User: The target is acyloxyacyl hydrolase from an Acidobacteriota bacterium.

Target sequence: MNAPNRAGPVQAAKISRDDRTPEGRWTYGAQLGFALENNIPRNISHIVLLVAQPHVGLTLLNFASPRVPASRFAIVTEGILGNAVHPGGHLLGSNLLFRLDGRPKHRAVPYFDWGAGFLHTTLATRAPELSGNLQFIPQAGVGFQYFVRPRRAVVLEYRYLHMSNAGIREPNHGWNGSMLSVGYEWLLRPRLPHWNAFRASHTRSLLSASSKP

Starting minibinder sequence: MTKEERKIKAFKELVKKALEIDKPEDILEVLDFVKENFKDDPDLRMLFSFLILGLGPAIIKLKKLAKEENN

Co-folded model of the target and the binder:
């Protein structure tokens, strides 16, 4: 009687691609982001942002082929709640993001995301490069999930932001920023193909340390 | 036609073209439409290009799922 060895990335990737279930998977999370004005364009107002970004994601595609460097594609809706620490002002809005995860490496899943946001802000009254209370934020970033539990991960992300009013009002020089964020995500469905192997390895390590069968 | 009326017309056509995306080549066609019809609005061009790059693959997937459901 032989129990087949099903642990490993290949078996978990097969489970992630279950053809009998929708490819949709829900992710919930939040990130705290800290953004600084960068050198492009010229730093005029020294804008500093602190924002909270709760989000919900839905996985649309899972890629099984090893020829494709991505493992999944998701759509994400993200809130924007925060302040310009300097020069002052509030930010309230949302982002629509598209996220492309790389191949999992142990507990880590690298990703790239991009999209655009819409923002109500009072920052324009304090920053000459901006005009109006409505701003648009095309953005792109790189980050990774680090899984600490089967369905829970810490997230670290760098994101480039471009804030402008899309030509609705003048002046519209725009603002470019770099945001570093840290967050936490959980999945309604196990995502990582190797998570069961991780749990088993962790359990075995604990059992080995305490006793021998 | 005013500048704003042209923008609204171009936006409506963009939405129509985006909903007609069926294969990856169509995404490139829609991106070319954004480039041509919003060339004097760099912020809008950037905004719509970022959105089409993500919505395109999403639309293709959703249409594929709808075809599989009807089989």
């Amino acid at each position: 009687m032989n129990a087949p060895n099903r642990a490993g990335p290949v078996q978990a990737a097969k489970i992630s691609r279950d053809d009998r279930t929708p490819e949709g998977r829900w992710t919930y999370g939040a990130q705290l982001g800290f953004a600084l004005e960068n050198n492009i364009p010229r730093n005029i107002s020294h804008i500093v942002l602190l924002v909270a970004q709760p989000h919900v994601g839905l996985t649309l595609l899972n890629f099984a082929s090893p020829r494709v460097p991505a493992s999944r594609f998701a759509i994400v809706t993200e809130g924007i709640l925060g302040n310009a620490v300097h020069p002052g002002g509030h930010l309230l809005g949302s982002n629509l993001l598209f996220r492309l995860d790389g191949r999992p490496k142990h507990r880590a899943v690298p990703y790239f995301d991009w999209g655009a946001g819409f923002l109500h802000t009072t920052l324009a009254t304090r920053a000459p490069e901006l005009s109006g209370n409505l701003q648009f934020i095309p953005q792109a970033g790189v980050g990774f999930q680090y899984f600490v539990r089967p369905r829970r991960a810490v997230v670290l992300e760098y994101r480039y932001l471009h804030m402008s009013n899309a030509g609705i009002r003048e002046p519209n020089h725009g603002w470019n920023g770099s945001m570093l964020s840290v967050g936490y995500e959980w999945l309604l469905r196990p995502r990582l193909p190797h998570w069961n192997a991780f749990r088993a390895s962790h359990t075995r390590s604990l059992l080995s340390a305490s006793s021998k069968p | 036609m005013t500048k704003e009326e042209r923008k609204i017309k171009a936006f409506k056509e963009l939405v129509k073209k985006a909903l007609e995306i069926d294969k990856p080549e169509d995404i490139l066609e829609v991106l070319d439409f954004v480039k041509e019809n919003f060339k004097d609005d760099p912020d809008l061009r950037m905004l719509f290009s970022f959105l089409i790059l993500g919505l395109g693959p999403a639309i293709i997937k959703l249409k594929k799922l709808a075809k599989e459901e009807n089989n």

Reply: The structures and binding effects discussed here all come from a model's predictions, with no laboratory measurement behind them.

User: The first candidate has L47I in the binder. What does that do?

Reply: L47I is predicted to leave binding about the same. L47, in the binder's third helix, rests against F136 on a target strand. Isoleucine keeps that contact and also reaches the target's P138, but the extra contact brings no clear benefit. The starting design remains the baseline.

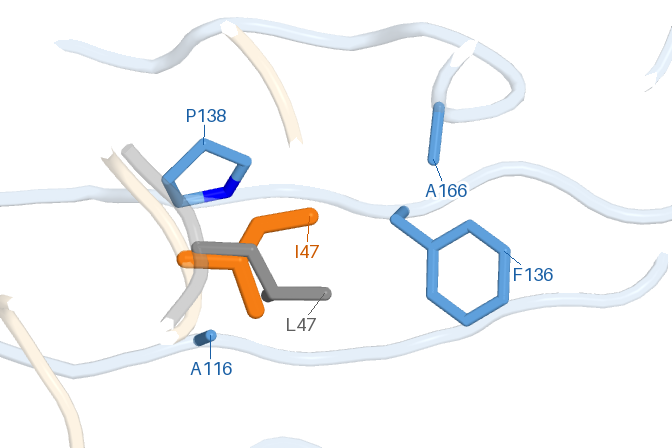
L47I near F136 and P138, with the old side chain in gray, the new one in orange and target residues in blue. Here and below, any dashes link polar atoms that lie close in one sampled model; the description keeps to bonds found in a majority of the models.

User: What about G54M, in the same helix?

Reply: It is predicted to weaken binding sharply. The binder's G54 only grazes the target's F73, F98 and W114, and with methionine there the model cannot place the binder reliably. Glycine has no side chain, so it probably lets the helix lie close to these aromatic residues. The substitution is dropped.

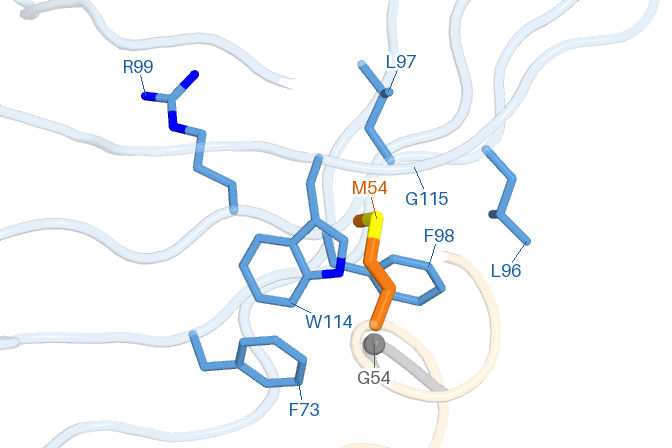
G54M laid onto the baseline pose, near target residues F73, F98 and W114.

User: How does M46E fare?

Reply: A large weakening of binding is predicted, so M46 stays. This binder methionine lies against the target's P138 and H162, while the glutamate version has no dependable docked structure. A flexible, nonpolar side chain suits the faces of those rings, and burying a charge against them is likely to be costly.

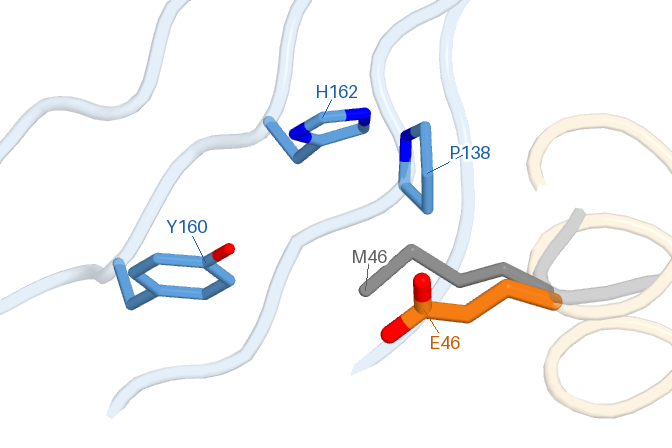
M46E laid onto the baseline pose, beside the target's P138, Y160 and H162.

User: And valine at binder position 54?

Reply: G54V is predicted to weaken binding greatly. The model finds no convincing arrangement to replace glycine's close approach to the target's F73, F98 and W114. Valine is shorter than methionine, but it branches right next to the backbone, where space appears to be scarce. The baseline keeps its glycine.

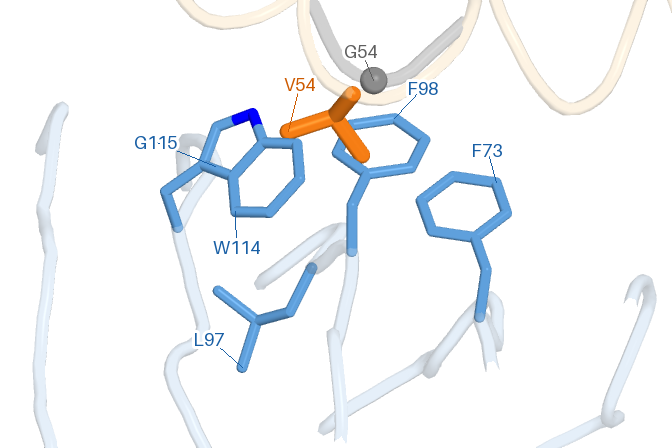
G54V overlaid on the baseline pose, with the target's F73, F98 and W114.

User: What happens with D43Y?

Reply: This substitution is predicted to weaken binding severely and is set aside. D43, in the binder's third helix, hydrogen bonds to the target's H162 and S164 on a strand and to N172 in a loop. With tyrosine, the binder's placement becomes uncertain. A bulky ring with a distant hydroxyl probably cannot reproduce the bonds of a compact carboxylate.

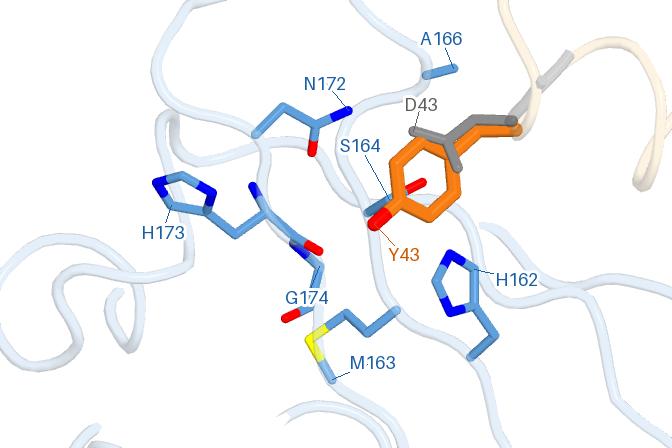
D43Y laid onto the baseline pose, among target residues H162, S164 and N172.

User: What does the L47M candidate show?

Reply: Predicted binding is essentially unchanged. Methionine retains leucine's contact with the target's F136 and adds one with A116, while farther along the helix the binder's K61 loses touch with the target's L60. Position 47 seems to accept nonpolar side chains of different shapes. With no net gain, the baseline keeps L47.

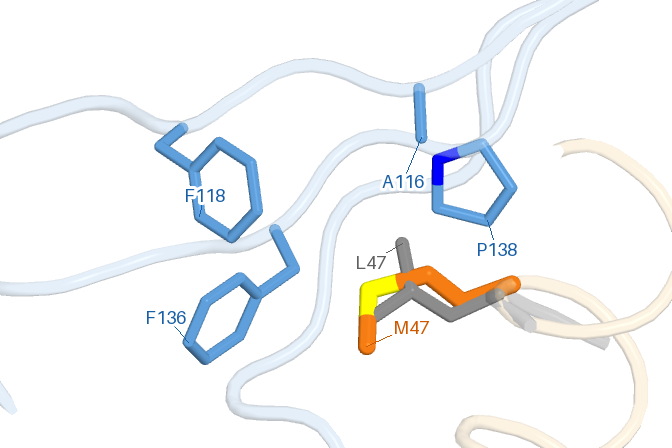
L47M with the target's A116, F118, F136 and P138.

User: How about leucine in place of the binder's D43?

Reply: D43L is predicted to weaken binding by a wide margin. Leucine is much closer to aspartate in shape than tyrosine is, but its side chain cannot hydrogen bond to the target's H162, S164 or N172, and no trustworthy complex emerges. A similar shape appears insufficient at this polar site, so D43 is retained.

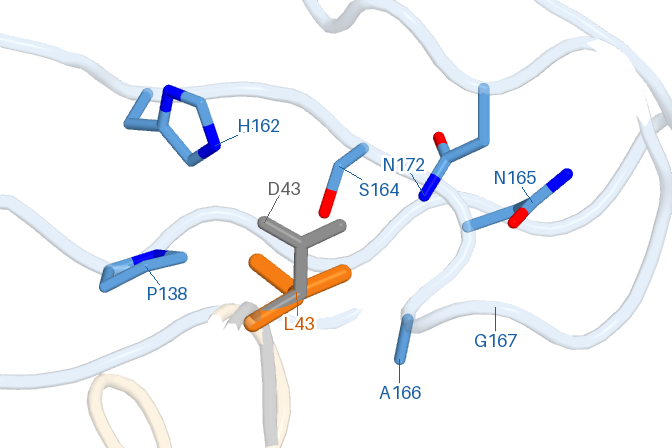
D43L superimposed on the baseline pose, near the target's H162, S164 and N172.

User: What is the effect of L51P?

Reply: The model predicts that it weakens binding drastically. L51 sits within the binder's third helix and covers A116 on a target strand. With proline, the model settles on no clear binding position. Proline removes leucine's reach and lacks the backbone hydrogen that a helix uses for bonding, so both fit and helix shape may suffer. It is not kept.

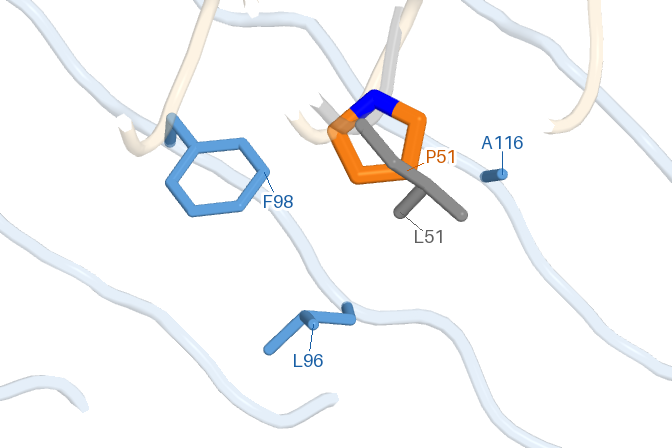
L51P laid onto the baseline pose, near the target's L96, F98 and A116.

User: The next candidate has M46K. How does it compare?

Reply: M46K is predicted to weaken binding heavily. Methionine's packing against the target's P138 and H162 gives way to an unresolved placement of the binder. Lysine is long and flexible like methionine, but ends in a positive charge. Since both charges fare poorly, the site probably prefers a neutral, hydrophobic residue. The baseline is unchanged.

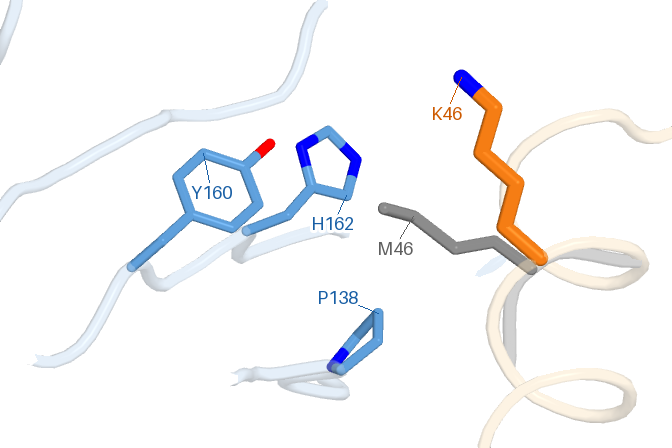
M46K overlaid on the baseline pose, beside target residues P138, Y160 and H162.

User: What does G54Y do?

Reply: It is predicted to weaken binding greatly and is discarded. Tyrosine could in principle stack with the target's F73, F98 or W114, which glycine only brushes, but the model gives no credible complex. Long, branched and aromatic replacements all behave alike, suggesting that lack of room is the problem.

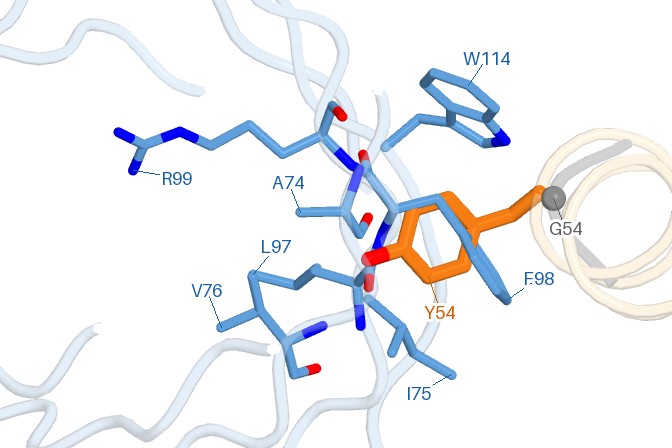
G54Y laid onto the baseline pose, with target residues I75, F98 and W114.

User: And D43E?

Reply: Here the prediction is much weaker binding. Glutamate preserves the charge, yet the model no longer docks the binder with any certainty. Its extra carbon probably puts the carboxylate out of register with the target's H162, S164 and N172. Taken with tyrosine and leucine, this suggests that both length and hydrogen bonding matter. D43 stays.

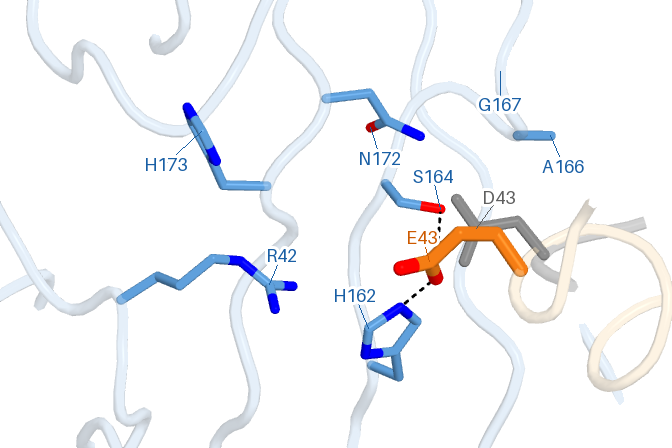
D43E with the target's H162, S164 and N172.

User: How does tryptophan do at binder position 51?

Reply: L51W is predicted to weaken binding substantially. Leucine fits over the target's small A116, whereas the tryptophan variant has no well-defined bound position. The broad, rigid ring may be too large for the space between helix and strand. The baseline keeps leucine.

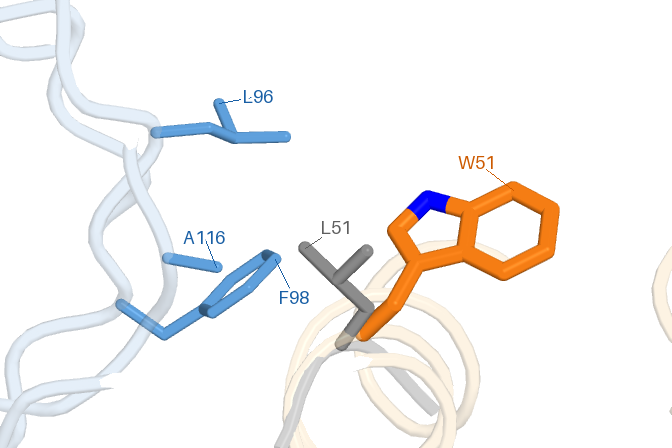
L51W superimposed on the baseline pose, near the target's L96, F98 and A116.

User: What about L55F?

Reply: The substitution is predicted to weaken binding sharply, and it is not carried forward. L55, in the binder's third helix, leans on F98 of a target strand. Phenylalanine is also hydrophobic, but leaves the docking in doubt. Its larger, flatter side chain may not fit where leucine does, though one substitution says little about the position's full range.

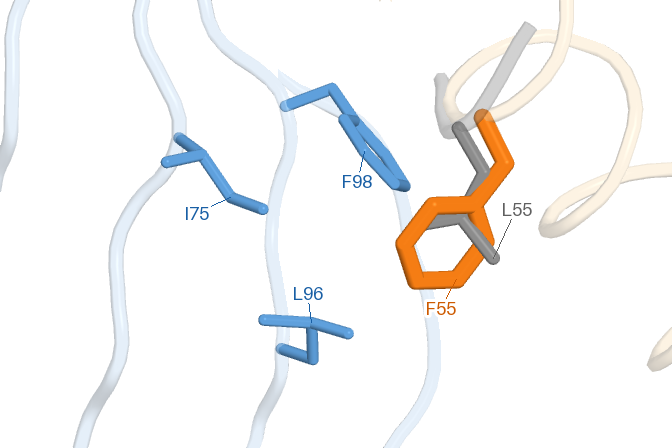
L55F beside the target's I75, L96 and F98.

User: And the same exchange at position 51, L51F?

Reply: A large loss of binding strength is predicted. Leucine's contact with the target's A116 again gives way to a complex the model cannot pin down. Phenylalanine is smaller than tryptophan but may still crowd the site. Alongside the proline result, this points to a need for a medium-sized, helix-friendly side chain. L51 remains.

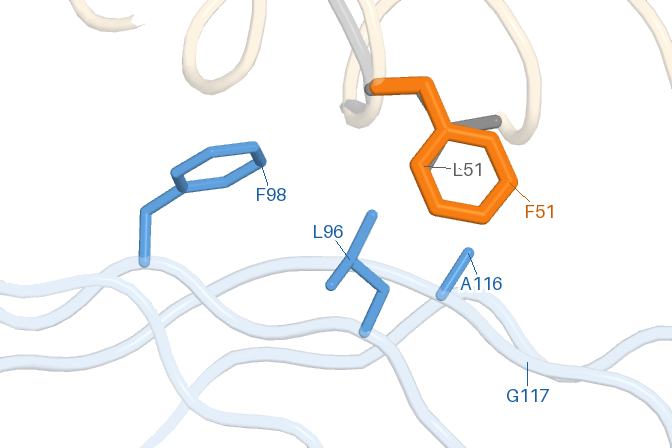
L51F with target residues L96, F98 and A116.

User: What comes of E4Q, in the binder's first helix?

Reply: E4Q is predicted to strengthen binding. Neither the old glutamate nor the new glutamine makes a lasting contact with the target, so contacts do not explain the gain. The substitution removes a negative charge at nearly constant size, and any effect is presumably indirect. This candidate becomes the baseline.

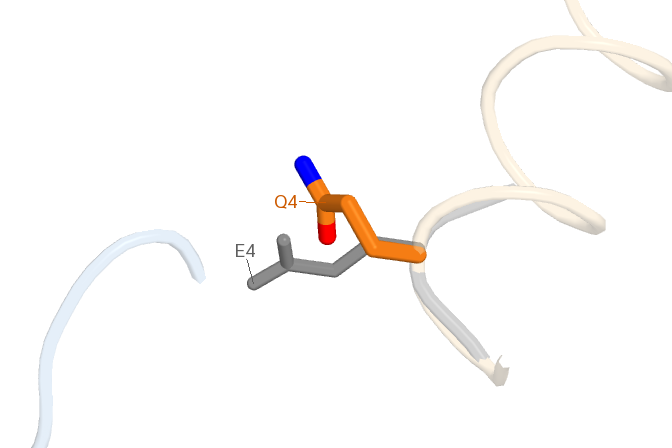
E4Q with the old binder laid onto the new pose, and no target residue close enough to be drawn.

User: On that baseline, what does L47Q do?

Reply: It is predicted to weaken binding. Glutamine still touches the target's F136 and also reaches A116, but the binder shifts its position. Methionine reaches those same residues without a predicted penalty, so the likely cost is placing a polar amide on a hydrophobic patch. The baseline keeps L47 along with Q4.

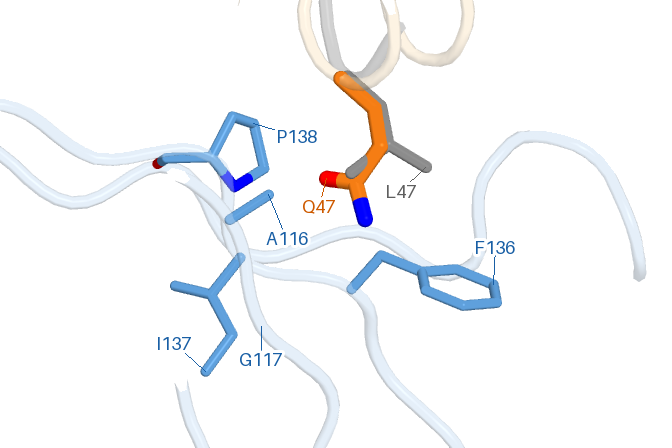
L47Q near the target's A116, F136 and P138.

User: And R45F?

Reply: The model predicts that R45F strengthens binding. Position 45 lies in the binder's third helix, but neither arginine nor phenylalanine stays in contact with the target, so the interface offers no direct explanation. Exchanging a charged side chain for an aromatic one might alter how that helix is supported, although this is conjecture. R45F joins E4Q in the baseline.

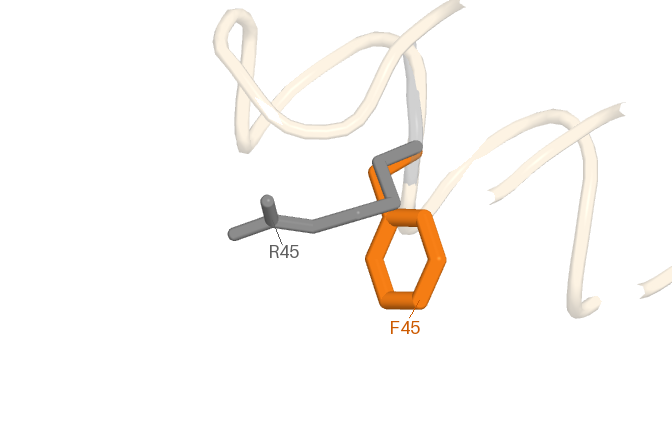
R45F, with no target residue close enough to be drawn.

User: Which design comes out best overall?

Reply: The design carrying E4Q and R45F is predicted to bind far more strongly than the start, and its interface is modelled with confidence. It keeps the original contacts. In addition, the binder's D43 packs against the target's S164, binder K61 forms a salt bridge with target E23, and binder L65 meets target W195. These additions cannot be assigned to either substitution alone.

Final sequence: MTKQERKIKAFKELVKKALEIDKPEDILEVLDFVKENFKDDPDLFMLFSFLILGLGPAIIKLKKLAKEENN

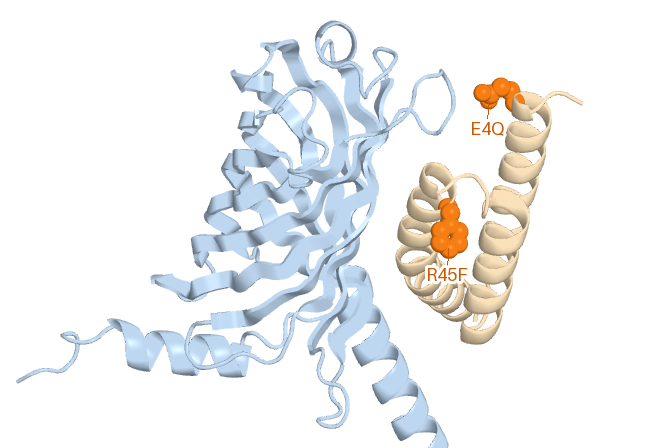
The whole final complex, with the target in pale blue, the binder in pale orange and the E4Q and R45F side chains as orange spheres.

User: What does this target want from a binder?

Reply: The predictions favor a largely hydrophobic helix lying closely across the target's strands, with a precise polar anchor. That anchor is the binder's D43, whose short carboxylate bonds to the target's H162, S164 and N172. Binder position 46 favors methionine against the target's P138 and H162. Position 47 accepts leucine, isoleucine or methionine over the target's F136. Positions 51 and 55 favor leucine against the target's A116 and F98, respectively, and position 54 favors glycine.

Other binder residues carry the interface too, though their preferences are untested. F50 makes a backbone hydrogen bond with the target's W114 and lies against its G115, P138 and Q139. The binder's L44, L53, P57 and L65 provide nonpolar contact with the target's A166, W114, F73 and W195, in that order. Binder K61 rests on the target's L60 and L61 while pairing with its E23.

Away from the contact surface, the predictions favor Q4 and F45 in the binder, for reasons that remain unclear. They argue against lengthening D43 or removing its polarity, placing a charge at 46 or a polar amide at 47, using proline at 51, putting aromatic rings at 51 or 55, and adding bulk at 54.